Nanobody mutations against a phosphopantetheine-binding protein

Target, a phosphopantetheine-binding protein from Actinomycetes: MDDAVLEKVIRRHLKNLPEDQELAPEASLKELGLDSMKAVELLFDLEDELGIALPDNAMTRETFATPASLKQVLLDAAAVS

Starting nanobody (both chains numbered sequentially, without an antibody scheme): QVQLQESGGGLVQTGGSLRLSCKASGRDLSDTVIAWSRQAPGKQREFVASIKWSDGSTYYSGSVKGRFTVSRDNAKETVYLQMNDLKPEDSAVYYCAAFVFDDYDPSNRIYHYWGRGTQVTVSS

Predicted starting complex, target first:
């Protein structure tokens, strides 16, 4: 999984992150503007761009809490097969 | 719990139009995002469009933007997908899904529900 692609897709759905500011792995995505609509958009963009579908048990608010939590869930989903 | 039933699929010629319906029932739809996706045989499921129930805001995939319109009717608890200028590559089973973001649920789960799908076939 390409970390640069993941960050690019995440940034596309954040309203409150300036383009020149680093997206920290522990930053709150909700505080950076990821609402429920943006989370669904992000979910589908990740599936389209990375080919990874989230399993049912990963469909939680914690999954979308930070870039690090989302990355870990995607890595775990990609390893199952 | 949310129950979803798609309808309105069928056979249409290239350049034609169809309107799909997704009837959603079972609970209050506030904080719910309704999404349309599609899957053609042998292909990965593909996002089409979504609408946020509370304010009607929409999002479209690039492949359908400008040709498809998603809308809702609160009184009927129904989401529509108006498909115009249809092409053979739009042929697929179309699914509606509901993503429920219940802030008061202590489990922190995002519940998701899927309909059974409706077939759209675009002939050349």
């Amino acid at each position: 999984m390409d970390d640069a692609v993941l960050e690019k897709v995440i940034r596309r759905h954040l309203k409150n992150l300036p383009e020149d500011q680093e997206l920290a792995p522990e930053a709150s995505l909700k505080e950076l503007g990821l609402d429920s609509m943006k989370a669904v958009e992000l979910l589908f963009d990740l599936e389209d761009e990375l080919g990874i579908a989230l399993p049912d048990n990963a469909m939680t608010r914690e999954t979308f809490a930070t870039p690090a939590s989302l990355k870990q869930v995607l890595l775990d989903a990609a390893a199952v097969s | 719990q949310v129950q979803l039933q798609e309808s309105g699929g069928g056979l249409v010629q290239t350049g034609g139009s169809l309107r799909l319906s997704c009837k959603a029932s079972g609970r209050d739809l506030s904080d719910t995002v309704i999404a349309w996706s599609r899957q053609a045989p042998g292909k990965q499921r593909e996002f089409v469009a979504s609408i946020k129930w509370s304010d009607g805001s929409t999002y479209y995939s690039g492949s359908v933007k400008g040709r498809f319109t998603v809308s809702r009717d609160n009184a009927k608890e129904t989401v529509y997908l108006q498909m115009n200028d249809l092409k053979p590559e739009d042929s697929a089973v179309y699914y509606c899904a509901a993503f429920v973001f219940d802030d008061y649920d202590p489990s922190n789960r995002i519940y998701h529900y899927w309909g059974r799908g409706t077939q759209v076939t675009v002939s050349s």

All structures and binding effects described here were computed, and none was measured.

Candidate 1. The starting design served as the first template. D105->R reversed the charge of a CDR3 residue that had no steady contact with the target. Predicted binding was essentially unchanged, and the mutation was not kept. The arginine found no lasting partner either, which probably explains why the charge mattered so little.

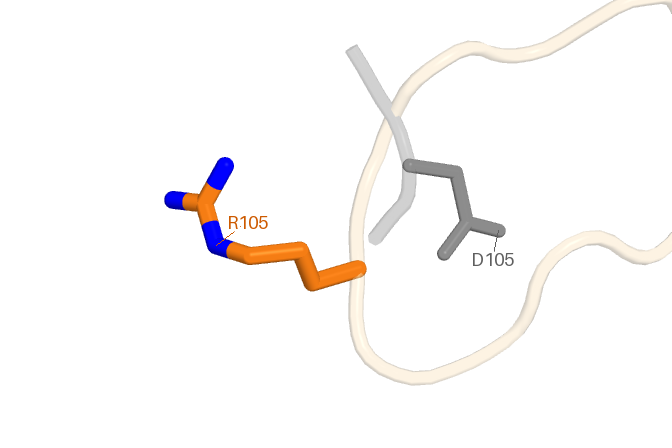
D105->R, with no target residue near enough to draw; close-ups show old side chains in gray, new ones in orange and target residues in blue. Each close-up shows one of several predicted models, with close polar atoms joined by dashes; a bond that most other predictions lack is treated as absent in the text.

Candidate 2. F99->L replaced a CDR3 phenylalanine that rested against target V40, L43, F44 and M59. This was predicted to weaken binding and was dropped. No reliable pose emerged. Leucine is also hydrophobic, so the likely problem was that its smaller, branched side chain could not cover this patch as the flat ring did.

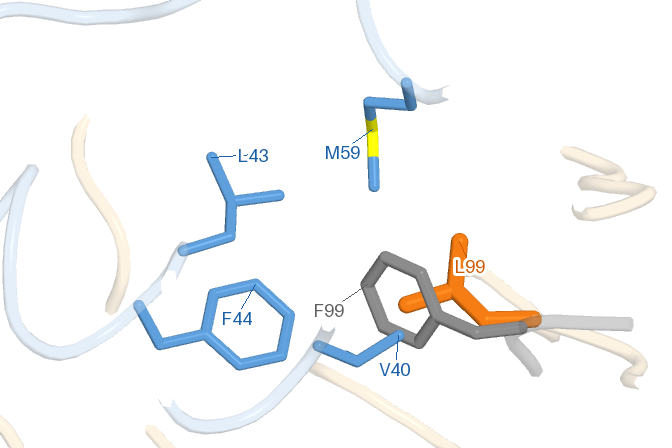
F99->L beside target V40, L43, F44 and M59.

Candidate 3. V33->F/S50->G/Y59->R changed CDR1 and CDR2. V33 had packed against target S36, M37 and V40, S50 had grazed target M37, and Y59 had leaned on target E41. Predicted binding was weaker, and the template stayed. The binder could not be placed with confidence. A ring may have crowded the site valine occupied, but no single mutation could be blamed.

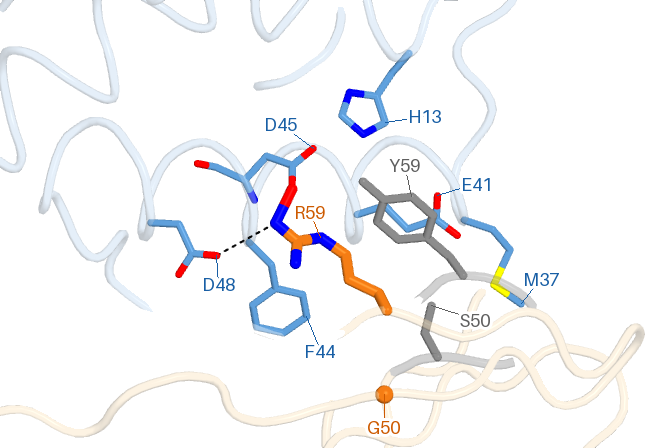
Y59->R and S50->G with target H13, M37, E41, F44, D45 and D48.

Candidate 4. I110->V shortened a CDR3 residue that lay against target M59, T60 and F64 and shared a backbone hydrogen bond with M59. The mutation was expected to hurt and was discarded. The pose became uncertain. Valine can make the same backbone bond, which suggested that isoleucine's extra carbon was needed for packing.

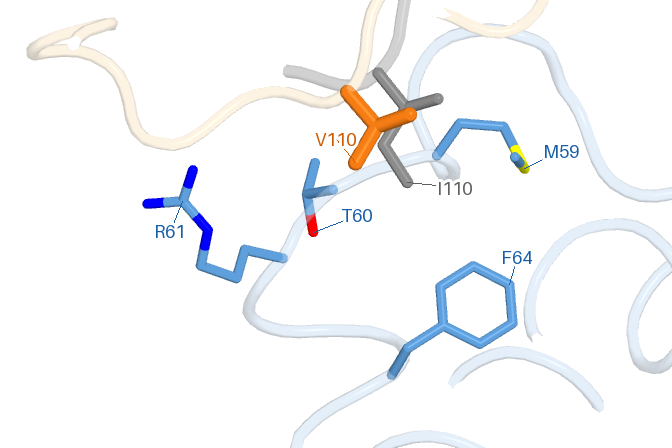
I110->V beside target M59, T60, R61 and F64.

Candidate 5. N108->G removed a CDR3 side chain that packed against and hydrogen-bonded to target E62, while its backbone bonded to that of target R61. Predicted binding was stronger, and this became the template. Glycine kept the backbone bond, but the E62 contacts disappeared, as did a salt bridge from binder D103 to target R61. Those losses could not explain a gain; perhaps glycine's flexibility let the loop settle with less strain.

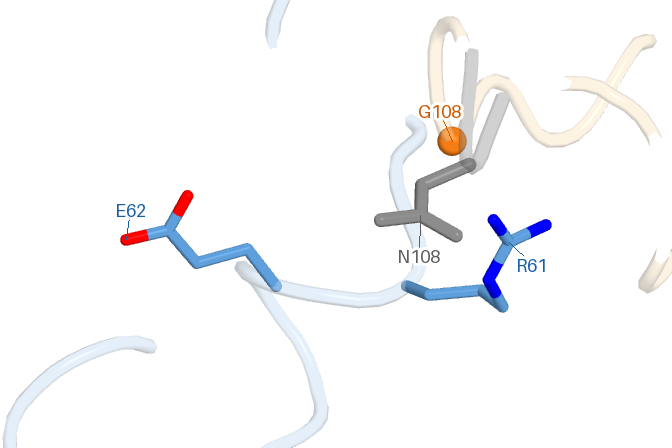
N108->G near target R61 and E62.

Candidate 6. F99->Q/H112->K altered CDR3, where F99 covered target V40, L43, F44 and M59, and H112 hydrogen-bonded to target D56 and touched M59. The pair was predicted to weaken binding greatly and was dropped. No dependable pose was found. Placing a polar amide on the hydrophobic patch was the likelier cause, given candidate 2, although the lysine may have contributed.

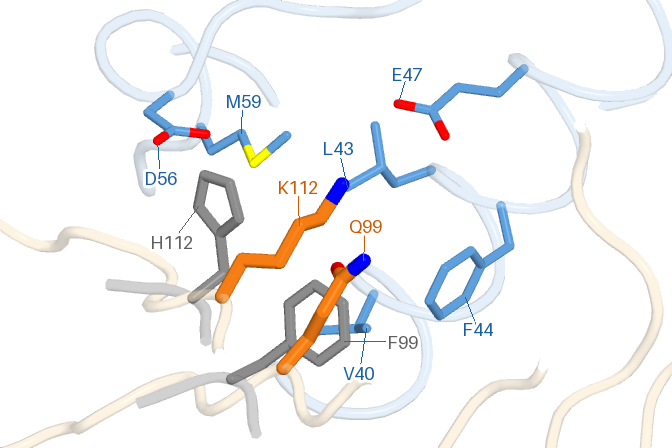
F99->Q and H112->K with target V40, L43, F44, E47, D56 and M59.

Candidate 7. V33->Y/D103->W introduced aromatic rings in CDR1 and CDR3. V33 had sat against target S36, M37 and V40, while D103 only brushed target R61. Predicted binding was weaker, so neither was kept. Y33 packed against target M37, V40 and E41, hydrogen-bonding to E41. W103 reached target K30, L34, D35, S36 and R61, with hydrogen bonds to L34 and R61. However, the pose shifted: binder S50 and F101 gained contacts, while binder Y59 left target E41 and binder W114 left target F44. The larger rings may have won their contacts at the expense of the overall fit.

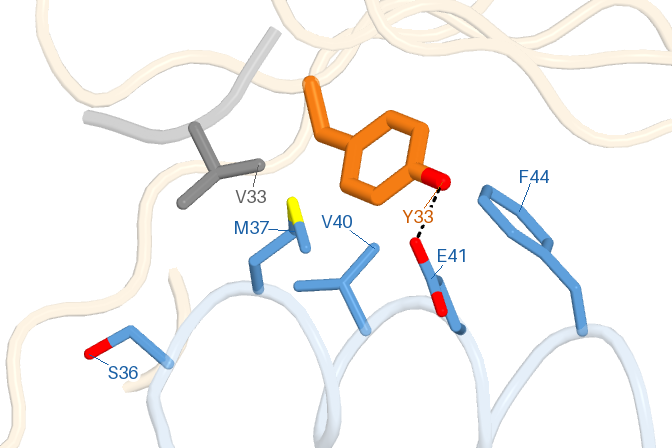
V33->Y among target S36, M37, V40, E41 and F44.

Candidate 8. S57->M lengthened a CDR2 residue that just reached target M37. Predicted binding held about level, and the template was retained. Methionine made no closer contact than serine had, so its added hydrophobic surface apparently went unused.

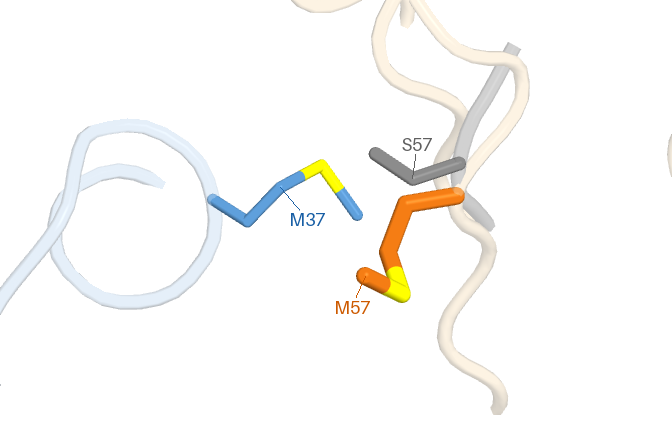
S57->M near target M37.

Candidate 9. T58->V/D105->R changed a CDR2 residue in faint contact with target M37 and a CDR3 residue that, in this template, made a backbone hydrogen bond to target R61. The pair was expected to help, and both were carried forward. V58 remained marginal and R105 only grazed R61, but binder F101 and D103 gained backbone hydrogen bonds to that arginine, and binder Y104 packed against it. A rearranged CDR3 may have been responsible. D105->R alone had been neutral on an earlier template, so neither mutation could take sole credit.

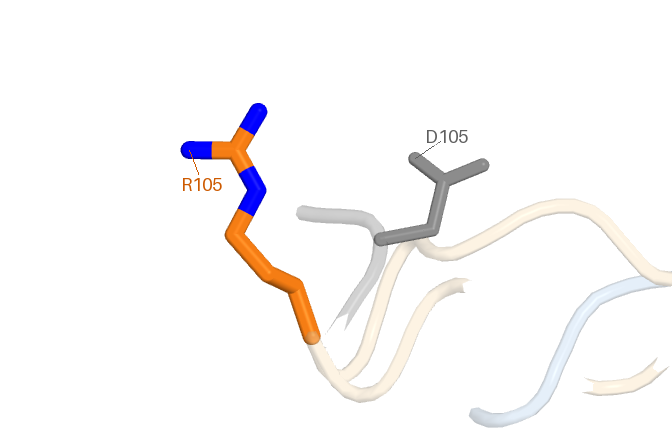
D105->R, with the old binder superimposed on the new pose and no target residue near enough to draw.

Candidate 10. Y59->L/F101->I/D103->Y/G108->T changed CDR2 and CDR3. Y59 had touched target E41, and F101 had packed against target S36, A39 and V40. F101, D103 and G108 all made backbone hydrogen bonds to target R61. Predicted binding was much weaker, and the set was rejected. No trustworthy pose remained. Losing the F101 ring or the flexibility of G108 could have unsettled the loop, but their effects were not separated.

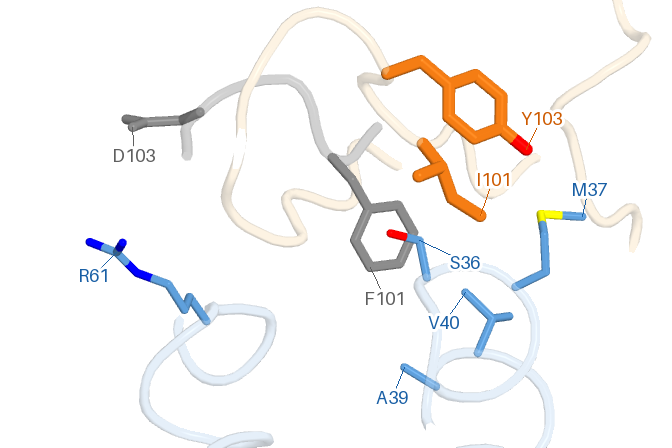
F101->I and D103->Y with target S36, M37, A39, V40 and R61.

Candidate 11. F99->L was applied to the current template, in which the ring still lay against target V40, L43, F44 and M59. This was predicted to weaken binding severely and was not kept. Again the binder had no reliable placement. The mutations gained since candidate 2 had apparently not reduced its dependence on this ring.

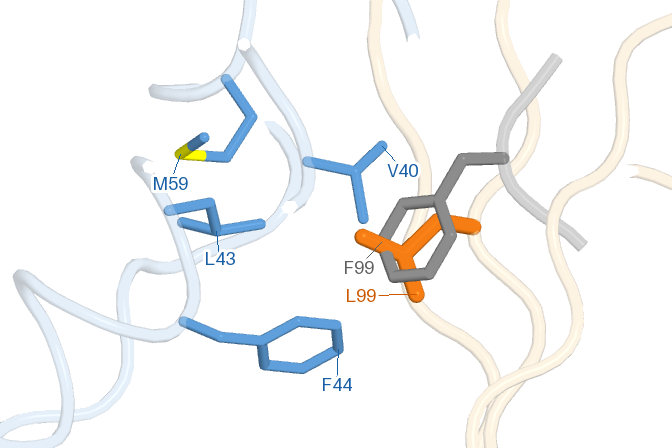
F99->L in the current template, beside target V40, L43, F44 and M59.

Candidate 12. D28->T/Y59->G/D103->E spanned the CDRs. D28 had no steady target contact, Y59 rested on target E41, and the D103 backbone bonded to target R61. Predicted binding was stronger, making this the new template. T28 stayed clear of the target, G59 only skimmed target M37 and E41, and E103 only skimmed R61. Binder F101 lost its bond to R61, and binder Y104 its packing there. In the framework, R45 lost a salt bridge to target E47 but gained packing on target F44, while E46 approached the like-charged target D48. These contacts did not explain the gain, though the Y59 ring was evidently dispensable.

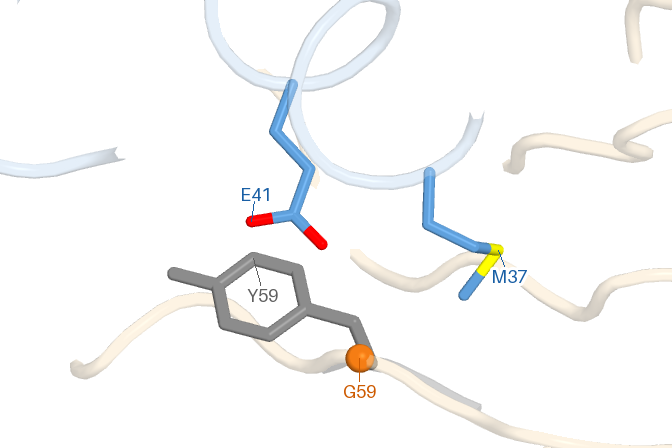
Y59->G near target M37 and E41.

Candidate 13. I34->M/H112->S changed a CDR1 residue with no steady target contact and the CDR3 histidine that bonded to target D56 and packed against target M59. Predicted binding hardly moved, and neither mutation was adopted. M34 stayed out of the interface, and S112 made only slight contact with D56. Binder R45 left target F44, while binder E46 drew away from target D48. The histidine's contacts seemed to be worth little, unless relief of that repulsion offset their loss.

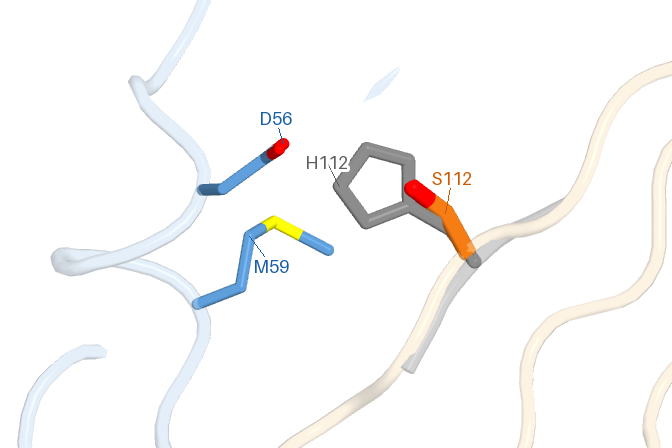
H112->S beside target D56 and M59.

Candidate 14. Y104->N/R109->K/Y111->P/H112->S reworked CDR3. Neither tyrosine had a steady target contact, R109 formed a salt bridge with target D56, and H112 bonded to D56 and touched target M59. The combination was predicted to strengthen binding and became the template. N104 and P111 made no lasting contacts, K109 brushed target M59 and T60, and S112 brushed D56. With both bonds to D56 gone, the contacts offered no explanation. Proline may have stiffened the backbone next to binder I110, but it was never tested alone.

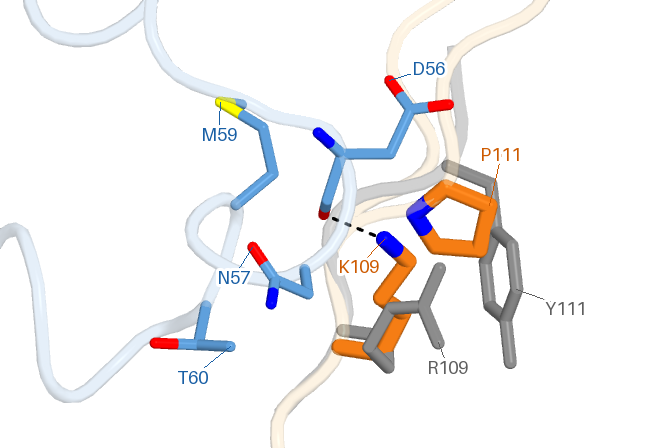
R109->K and Y111->P with target D56, N57, M59 and T60.

Candidate 15. S112->E put a negative charge on a CDR3 position in light contact with target D56. Predicted binding was about the same, and serine was retained. The glutamate sat close to the like-charged D56 without an evident penalty, possibly because water could screen the charges at this edge of the interface.

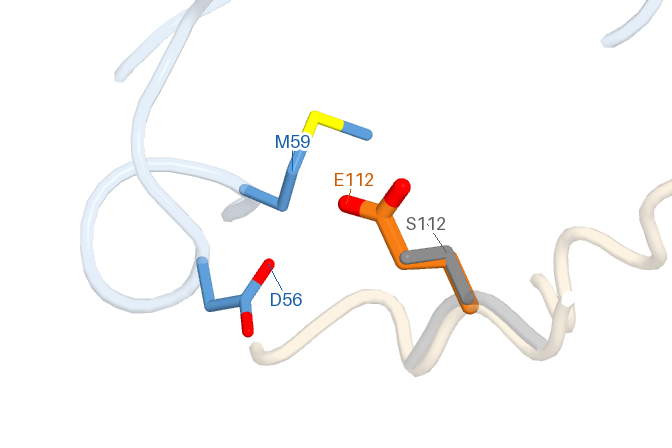
S112->E beside target D56 and M59.

Candidate 16. I51->L swapped isomers at a CDR2 position that scarcely reached target M37. The mutation was expected to make little difference and was not carried forward. Leucine kept the same faint contact, consistent with a conservative change away from the main binding surface.

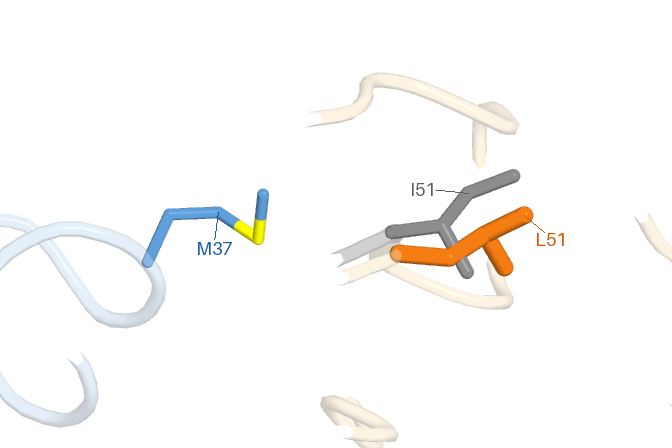
I51->L near target M37.

Candidate 17. G108->I/I110->L/S112->P changed the CDR3 stretch whose backbone bonded to target R61 at G108 and to target M59 at I110. I110 also packed against target M59, T60 and F64, and S112 grazed target D56. Predicted binding was far weaker, and the template stood. I108 lost steady contact, L110 only grazed M59, and both backbone bonds vanished, along with one from binder D102 to R61. Binder Q44 and E46 also left target D48. P112 packed against D56 and M59, apparently too little to compensate. The stretch seemed to have peeled away, though the responsible mutation was not isolated.

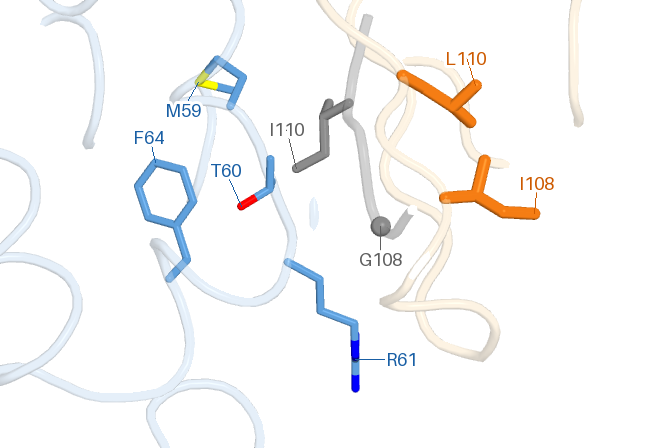
I110->L and G108->I with target M59, T60, R61 and F64.

Candidate 18. F99->K placed a flexible, charged side chain where the CDR3 ring met target V40, L43, F44 and M59. It was expected to hurt badly and was discarded. No pose could be assigned with confidence. Lysine probably both lost the ring's packing and brought a charge onto a surface poorly suited to it.

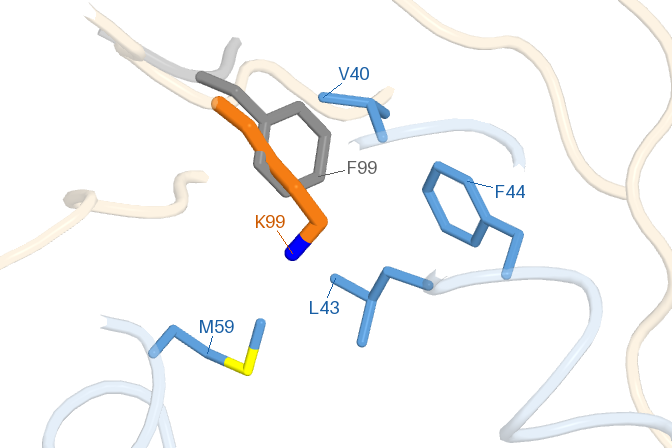
F99->K beside target V40, L43, F44 and M59.

Candidate 19. A35->R/S50->T/I51->S/F99->I touched each CDR. A35 had packed against target F44, S50 and more faintly I51 had met target M37, and F99 had covered target V40, L43, F44 and M59. The set was predicted to weaken binding sharply and was rejected. The model gave no reliable pose. Losing F99 could have sufficed, and arginine may also have been too bulky for the space beside target F44.

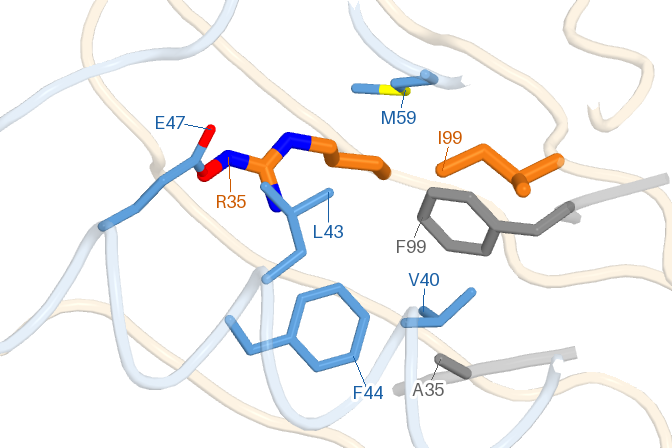
F99->I and A35->R with target V40, L43, F44, E47 and M59.

Candidate 14 was the best design overall, with a confidently modelled interface and far stronger predicted binding than the start. It carried D28->T/T58->V/Y59->G/D103->E/Y104->N/D105->R/N108->G/R109->K/Y111->P/H112->S.

Final sequence: QVQLQESGGGLVQTGGSLRLSCKASGRTLSDTVIAWSRQAPGKQREFVASIKWSDGSVGYSGSVKGRFTVSRDNAKETVYLQMNDLKPEDSAVYYCAAFVFDENRPSGKIPSYWGRGTQVTVSS

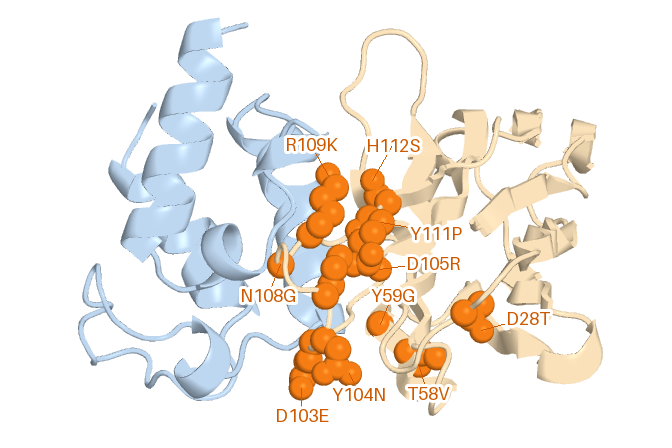
The final complex, with the target in pale blue, the binder in pale orange and side chains that differ from the start as orange spheres.

The predictions favored a binder that covered the target's hydrophobic patch of V40, L43, F44 and M59 with phenylalanine at position 99. Every candidate replacing it fared worse, including those with leucine or lysine alone. Binder A35, S37, R45, F47 and W114 also met target F44, and R45 formed a salt bridge with target E47 in the final model. Binder V33 and F101 covered target S36 and V40. Keeping valine small and F101 aromatic looked preferable, although both were changed only alongside other residues.

Along target M59 to F64, the predictions favored a close-lying CDR3, with isoleucine at binder 110 for packing and glycine at 108, each pairing its backbone with the target's. The backbones of binder D102 and R105 also bonded to target R61. Side-chain bonds to target D56 and E62 appeared expendable, and binder positions 51, 57 and 112 tolerated some change. The models argued for avoiding smaller or polar residues at 99, a shorter side chain at 110, and bulky additions that gain contacts while displacing the binder.